Client: The target is a methylated-DNA-[protein]-cysteine S-methyltransferase DNA binding domain-containing protein from Gammaproteobacteria.

Target sequence: MSDTSPNHLQTDARQRLYTALAGIPAGYVISYGQLAALAGFTRRARWAGQVLKHLPADTRLPWHRVVNAQGKISLPPGPAAERQKALLEAEGVMVSDSLRINLRQYAWIPPLSDG

Starting nanobody: EVQLVESGGGLVKPGGSLRLSCAASGFAVSEVNMFWFRQAPGKEREFVSAIKVNGGTDYADSVKGRFTISRDNAKNSLYLQMNSLRAEDTAVYYCVTADVVDGEVVRYWGQGTLVTVSS

This is the structural model for those sequences.
Amino acid sequence: MSDTSPNHLQTDARQRLYTALAGIPAGYVISYGQLAALAGFTRRARWAGQVLKHLPADTRLPWHRVVNAQGKISLPPGPAAERQKALLEAEGVMVSDSLRINLRQYAWIPPLSDG
Amino acid sequence: EVQLVESGGGLVKPGGSLRLSCAASGFAVSEVNMFWFRQAPGKEREFVSAIKVNGGTDYADSVKGRFTISRDNAKNSLYLQMNSLRAEDTAVYYCVTADVVDGEVVRYWGQGTLVTVSS
């Protein structure tokens, strides 16, 4: 497979987000804003959400460990939200009927400043 | 007010053991995940170990089998038993937790305790 000259800024940014995402352990969650900050991009929560939205359905990246700042699954009610809930519950994360996670109990601590 | 105070660091020879302690106040250690992180000179802070609310534990690959995290809910304290210490374990060790205040995650770090492993 040959590559063309990629946009290094966009490719580099997505790769950093993927690396940060891959580092979140099972049994923990992180917010979109914190994931972006861990990747080096403050105030980029919506961008992080857009990148995750376009992951392939068969991805091995743990997108299900990412929730909004209030600890809620941000997907619309329906099969995708229930799949995220099921994946989290399989890892021992309690998810309420309102699709909320207790961040005090399950938040992952990024090693970088959150600035 | 949340406070985390680490102790138990010191100078130890390779192969030796140390036990780190973290006294917590302002919250119950049983109700949140608790973490140990470390920072070696010139390096970024890195994850060492976690103990979850449900009692499950996680370890960085570099410390698995040598370090054991535990907590004592009655004393509101977190511990890290470090065995078979190596020079690369030299670092400042931090006790860490997070809380949620008004929908925002706030991180609490202790001041750290220095562990030096030197022959």
């Amino acid at each position: 497979m040959s590559d063309t000259s990629p946009n290094h800024l966009q490719t580099d940014a997505r790769q950093r987000l993927y690396t940060a995402l891959a580092g979140i352990p099972a049994g923990y969650v992180i917010s979109y804003g914190q994931l972006a900050a861990l990747a080096g991009f403050t105030r980029r929560a919506r961008w992080a959400g857009q990148v995750l939205k376009h992951l392939p359905a068969d991805t091995r990246l743990p997108w299900h460990r990412v929730v909004n700042a209030q600890g809620k699954i941000s997907l619309p009610p329906g099969p995708a939200a229930e799949r995220q809930k099921a994946l989290l519950e399989a890892e021992g994360v309690m998810v309420s009927d309102s699709l909320r996670i207790n961040l005090r109990q399950y938040a992952w601590i990024p090693p970088l400043s959150d600035g | 007010e949340v406070q985390l105070v680490e102790s138990g660091g010191g100078l130890v020879k390779p192969g030796g053991s140390l036990r780190l302690s973290c006294a917590a106040s302002g919250f119950a250690v049983s109700e949140v995940n608790m973490f140990w992180f470390r920072q070696a000179p010139g390096k970024e802070r890195e994850f060492v170990s976690a103990i979850k609310v449900n009692g499950g534990t996680d370890y960085a690959d570099s410390v698995k089998g040598r370090f054991t995290i535990s907590r004592d809910n009655a004393k509101n304290s977190l511990y890290l038993q470090m065995n078979s210490l190596r020079a690369e374990d030299t670092a400042v060790y931090y006790c860490v937790t997070a809380d949620v205040v008004d929908g925002e995650v706030v991180r609490y770090w202790g001041q750290g305790t220095l562990v030096t492993v030197s022959s």

Consultant: All structures and binding outcomes here are computed predictions, not laboratory measurements.

Client: Numbering sequentially along each chain, the first variant makes the binder changes Asn33→Leu in CDR1, and Ala98→Pro and Val105→Leu in CDR3. What happens?

Consultant: Asn33 touches target Tyr28 and hydrogen-bonds to the Gln105 backbone, while Ala98 meets target Ile109 and Val105 meets target Gln34. Predicted binding is greatly improved, making this the incumbent, the design that further changes build on. Leu33 lies against target Tyr28, Gln105 and Tyr106, with a backbone-to-backbone hydrogen bond to Arg104. Pro98 contacts target Arg104 and Ala107, and Leu105 contacts target Leu103 and Ala107. Broader nonpolar packing probably helps, though no single change can take the credit.

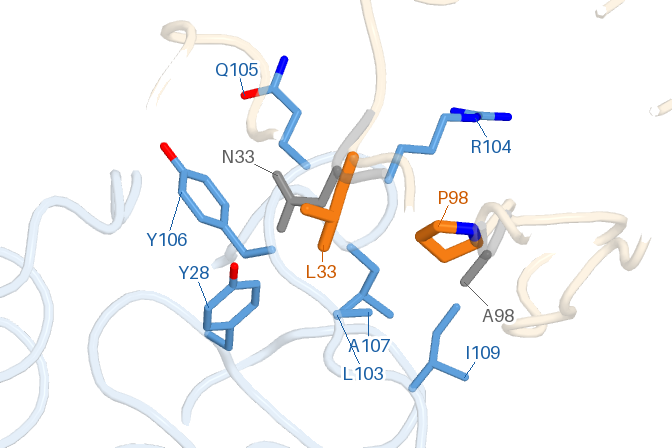
Asn33→Leu and Ala98→Pro (old side chains gray, new orange) beside target Tyr28, Arg104 and Ala107 (blue). Each close-up shows one of several predicted models, with close polar atoms joined by dashes; only those that persist from model to model count as bonds in the text.

Client: What about Leu33→Gln, Pro98→Glu and Arg107→Met?

Consultant: Leu33 and Pro98 hold the contacts just described, and CDR3's Arg107 rests on target Ile109. This is expected to be a much weaker binder. No reliable bound structure emerges, but putting polar groups at two packing positions is a plausible cause.

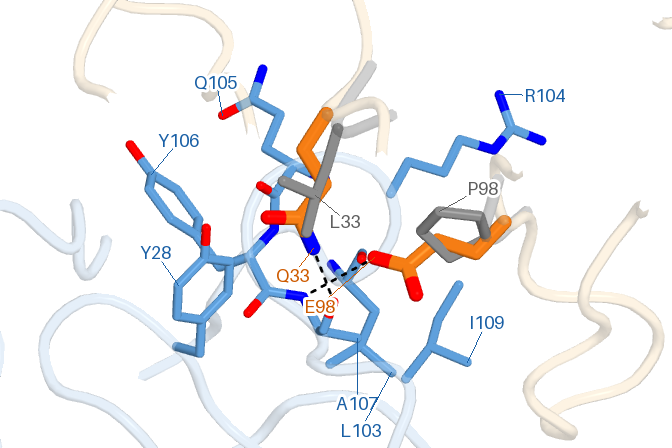
Leu33→Gln and Pro98→Glu near target Tyr28, Arg104 and Ala107.

Client: And Leu33→Gln alone?

Consultant: Replacing the leucine against target Tyr28, Gln105 and Tyr106 is expected to hurt badly even by itself. The binder's placement becomes uncertain; presumably an amide suits those aromatic neighbors less well than a hydrocarbon does.

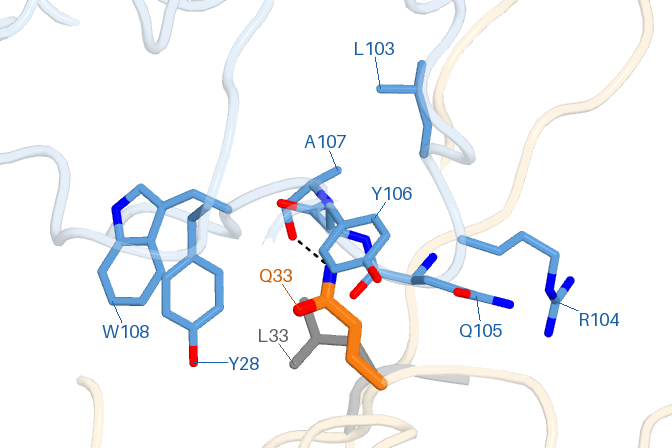
Leu33→Gln among target Tyr28, Gln105 and Tyr106.

Client: How do Val32→Glu, Asp58→Arg and Gly103→Lys fare?

Consultant: Val32 in CDR1 touches target Arg104, Asp58 in CDR2 hydrogen-bonds to target Tyr28, and Gly103 in CDR3 grazes target Ala69 and Gln70. Predicted binding is sharply reduced, with no dependable complex to inspect. Three larger, charged side chains may disrupt the fit, but their effects can't be separated.

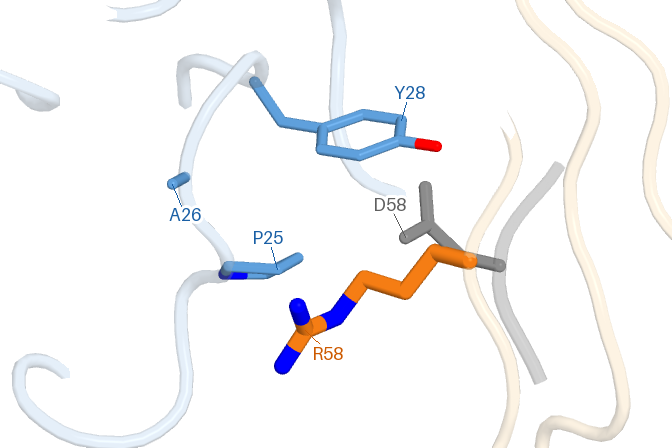
Asp58→Arg beside target Pro25, Ala26 and Tyr28.

Client: What does Val100→Glu do?

Consultant: This CDR3 valine contacts target Leu103, and its backbone hydrogen-bonds to target Arg104. Predicted binding is essentially unchanged, so the incumbent stays. Glutamate keeps the hydrogen bond and loses the Leu103 contact, while binder Ala50 and Asp99 gain packing against target Tyr28 and Arg104, respectively. A backbone bond needs no particular side chain, which may explain the tolerance.

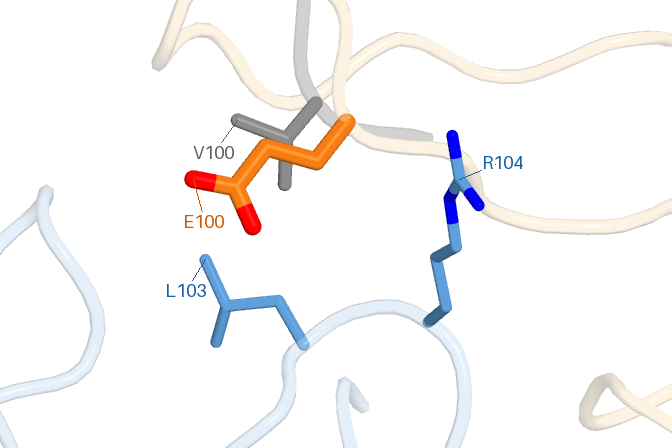
Val100→Glu with target Leu103 and Arg104.

Client: Suppose the changes are Glu31→Ser, Val96→Leu and Arg107→His.

Consultant: Glu31 in CDR1 only brushes target Gln105, while CDR3's Val96 and Arg107 both lean on target Ile109. Expected binding stays about level, and nothing is carried forward. Ser31 remains peripheral, Leu96 has no consistent target contact, and His107 just reaches target Ile109. The contacts don't explain why thinner packing costs so little.

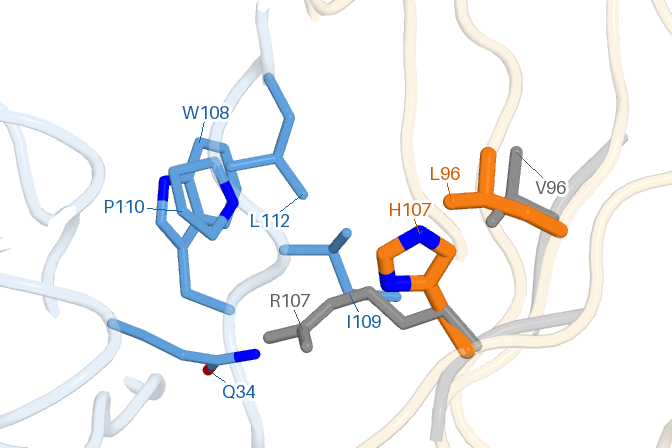
Arg107→His and Val96→Leu around target Trp108, Ile109 and Pro110.

Client: And Arg107→His by itself?

Consultant: Exchanging just this arginine on target Ile109 is expected to help, and the variant becomes the incumbent. His107 keeps that contact, binder Ala50 gains target Tyr28, and framework Phe37 loses target Pro111. Those shifts offer no clear reason, but the result suggests that the other two changes in the previous variant together offset a benefit.

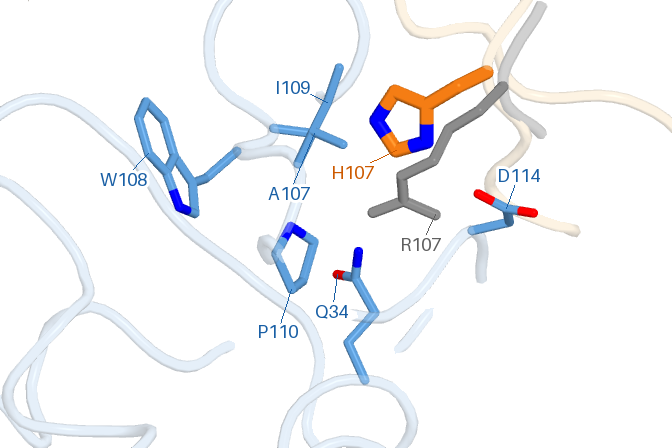
Arg107→His near target Gln34, Ile109 and Pro110.

Client: What comes of Leu33→Tyr, Asp99→Tyr and His107→Met?

Consultant: Leu33 sits against target Tyr28 and Tyr106, CDR3's Asp99 forms a salt bridge with target Arg104, and His107 touches target Ile109. A far weaker binder is expected. Its position is unresolved, so crowding at 33 and loss of the charge pair are only candidate causes.

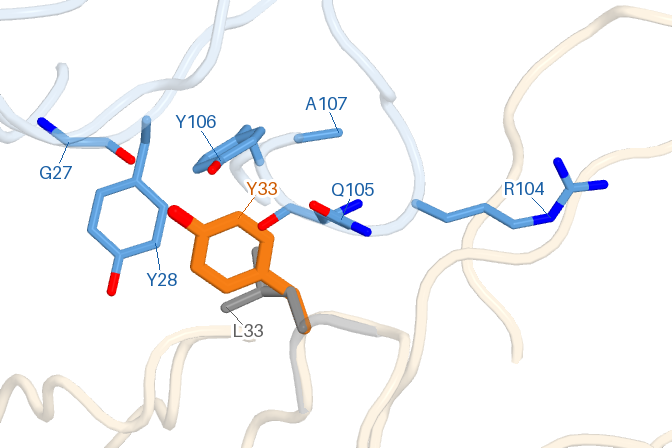
Leu33→Tyr overlaid on the incumbent's pose, with target Tyr28, Gln105 and Tyr106.

Client: How about Leu33→Asp, Lys52→His and His107→Trp?

Consultant: Leu33 and CDR2's Lys52 both contact target Tyr28, and His107 meets target Ile109. Predicted binding is greatly reduced, and no trustworthy arrangement appears. Burying a charge at 33 could be costly, although the other changes may contribute.

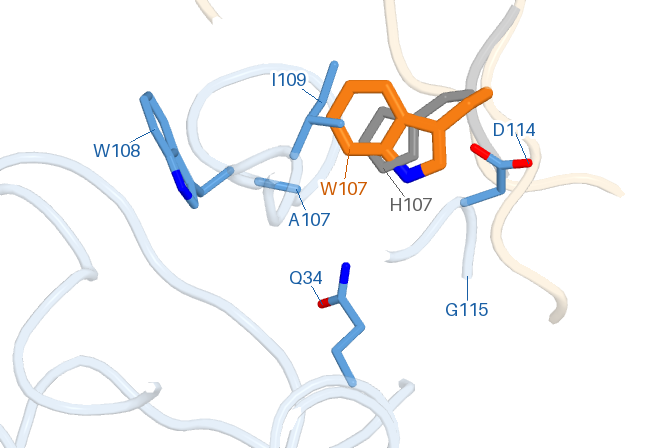
His107→Trp overlaid on the incumbent's pose, near target Gln34, Trp108 and Ile109.

Client: And Leu33→Glu, Val100→Leu and Gly103→Glu?

Consultant: Leu33 adjoins the two target tyrosines, Val100 touches target Leu103, and Gly103 skims target Ala69 and Gln70. The combination is expected to hurt severely. The new contacts can't be read with confidence, but I suspect Glu33, since the similarly shaped glutamine is damaging alone.

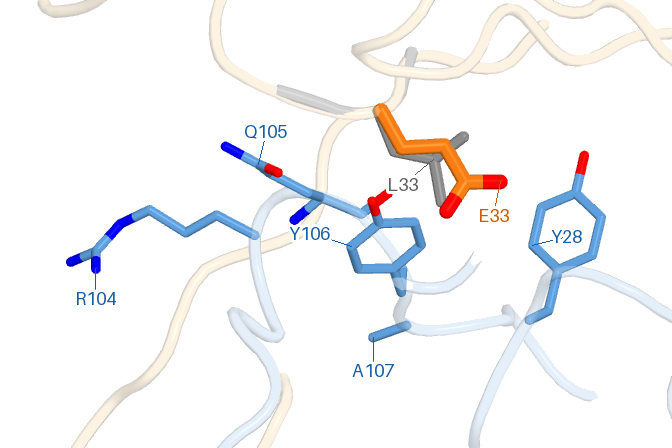
Leu33→Glu overlaid on the incumbent's pose, beside target Tyr28, Arg104 and Tyr106.

Client: What happens with Val96→Tyr?

Consultant: Val96 is one of several binder residues gathered around target Ile109. Predicted binding is much reduced, leaving no well-defined complex. An aromatic ring is probably too large for a space that accepts valine and, in one combination, leucine.

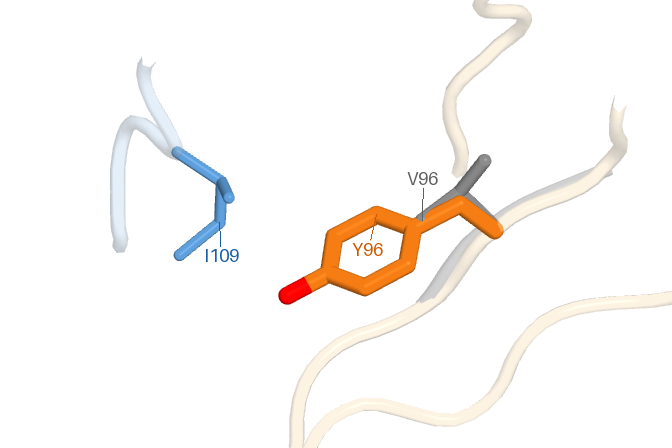
Val96→Tyr next to target Ile109.

Client: What of Val53→Thr, Asp58→Leu and His107→Ser?

Consultant: Val53 in CDR2 touches target Gln105, Asp58 both packs against and hydrogen-bonds to target Tyr28, and His107 contacts target Ile109. This is expected to be a stronger binder, and it becomes the incumbent. Thr53 and Ser107 keep the same partners, while Leu58 trades the hydrogen bond for packing across target Pro25, Tyr28 and Trp108. Binder Lys52 gains a hydrogen bond to the target's Gly27 backbone and contact with its Tyr106. Binder Pro98 reaches target Ile109, though binder Phe35 loses target Tyr28. Leucine covering a patch of rings is an appealing explanation, but that change isn't isolated.

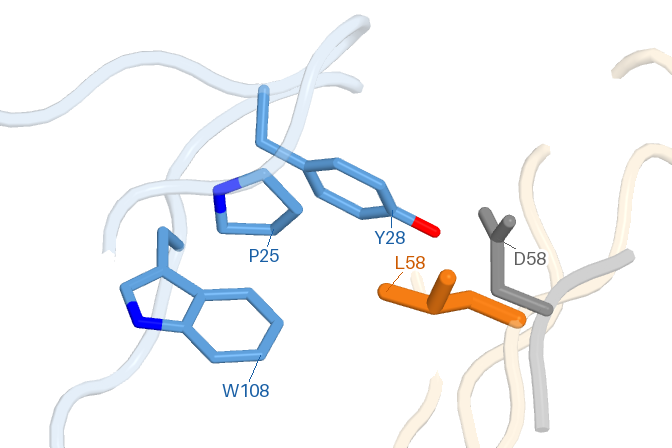
Asp58→Leu with target Pro25, Tyr28 and Trp108.

Client: How do Val32→Ala, Thr53→Pro and Leu58→Asp compare?

Consultant: Val32 contacts target Arg104, Thr53 contacts target Gln105, and Leu58 covers that patch. Predicted binding is heavily reduced. Ala32 hardly reaches target Arg104, Pro53 keeps its partner, and Asp58 regains the hydrogen bond to target Tyr28 but gives up Pro25 and Trp108. Binder Phe35 recovers target Tyr28, while binder Leu33, Ala50 and Lys52 lose target Ala107, Tyr28 and Tyr106, respectively. Lost packing is the likely cost, and proline may also strain CDR2.

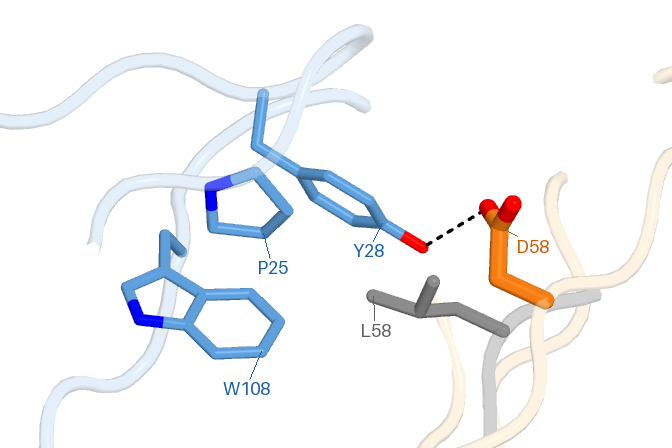
Leu58→Asp with target Pro25, Tyr28 and Trp108.

Client: What about Phe35→Tyr, Asp99→Pro and Leu105→Pro?

Consultant: Phe35 in CDR1 lies on target Trp108 and Ile109, Asp99 pairs with target Arg104, and Leu105 spans target Gln34, Leu103 and Ala107. These changes are expected to hurt a great deal. Tyr35 keeps its packing and adds hydrogen bonds to the target backbone at Ala107 and Ile109. However, Pro99 loses the salt bridge, Pro105 makes no lasting contact, and binder Val96, Pro98 and Val100 all shed packing. The prolines may distort CDR3, masking whatever tyrosine does alone.

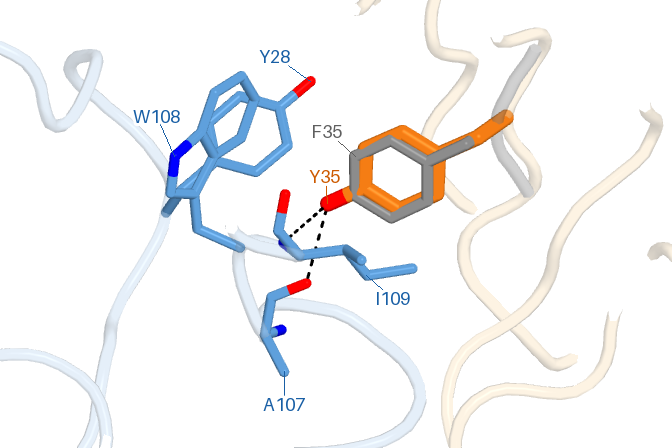
Phe35→Tyr beside target Ala107, Trp108 and Ile109.

Client: And Phe35→Leu, Val96→Tyr and Gly103→Val?

Consultant: Phe35 touches target Trp108 and shares Ile109 with binder Val96, while Gly103 sits at the fringe by target Ala69 and Gln70. The variant is expected to bind far more weakly, and it can't be placed reliably. Tyr96 is damaging alone, so this says little about the other two changes.

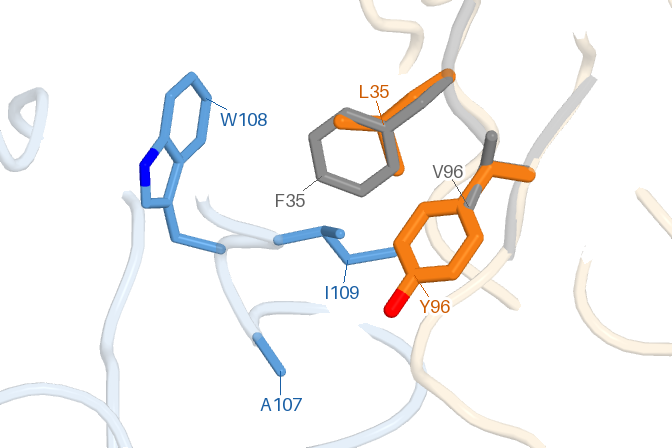
Val96→Tyr and Phe35→Leu overlaid on the incumbent's pose, with target Ala107, Trp108 and Ile109.

Client: What does Leu33→Tyr do alone?

Consultant: In the incumbent, Leu33 nestles among target Tyr28, Gln105, Tyr106 and Ala107. Predicted binding is drastically reduced, with no convincing bound structure. Taken with glutamine, this suggests that the site prefers a side chain both nonpolar and moderate in size.

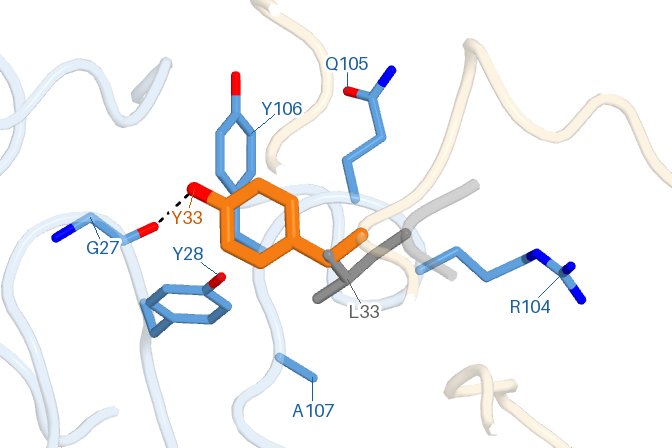
Leu33→Tyr among target Tyr28, Gln105, Tyr106 and Ala107.

Client: Which design ranks best overall?

Consultant: The one carrying Asn33→Leu, Val53→Thr, Asp58→Leu, Ala98→Pro, Val105→Leu and Arg107→Ser. Its predicted binding is greatly improved over the start, and its interface is modelled with confidence.

Its sequence: EVQLVESGGGLVKPGGSLRLSCAASGFAVSEVLMFWFRQAPGKEREFVSAIKTNGGTLYADSVKGRFTISRDNAKNSLYLQMNSLRAEDTAVYYCVTPDVVDGELVSYWGQGTLVTVSS

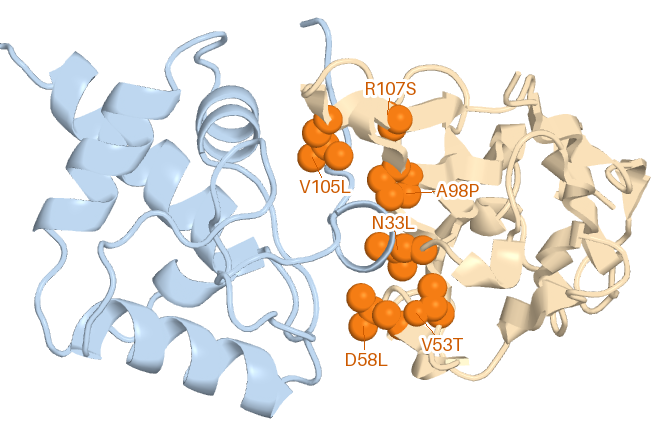
The final complex, with the target pale blue, the binder pale orange and side chains that differ from the start as orange spheres.

Client: So what does this target want from a binder?

Consultant: The predictions favor nonpolar coverage of target Tyr28 and the stretch from Leu103 to Ile109. The clearest preference is leucine at binder position 33. Binder Leu58 on target Pro25, Tyr28 and Trp108 also looks favorable, as do Pro98 and Leu105 in CDR3, though their support comes from combined changes.

The best design keeps Phe35 and framework Phe37 and Phe47 around target Trp108 and Ile109, with a compact Val96 alongside. Its polar anchors include Asp99 pairing with target Arg104 and Lys52 bonding to the target's Gly27 backbone, though neither is tested alone. There is more freedom at binder position 100, which tolerates glutamate, and at 107, where histidine outranks arginine and serine appears in the best design.

The predictions argue against glutamine or tyrosine at binder position 33 and tyrosine at 96. Less directly, they discourage acidic residues at 33, charge at 58, and prolines together at 99 and 105.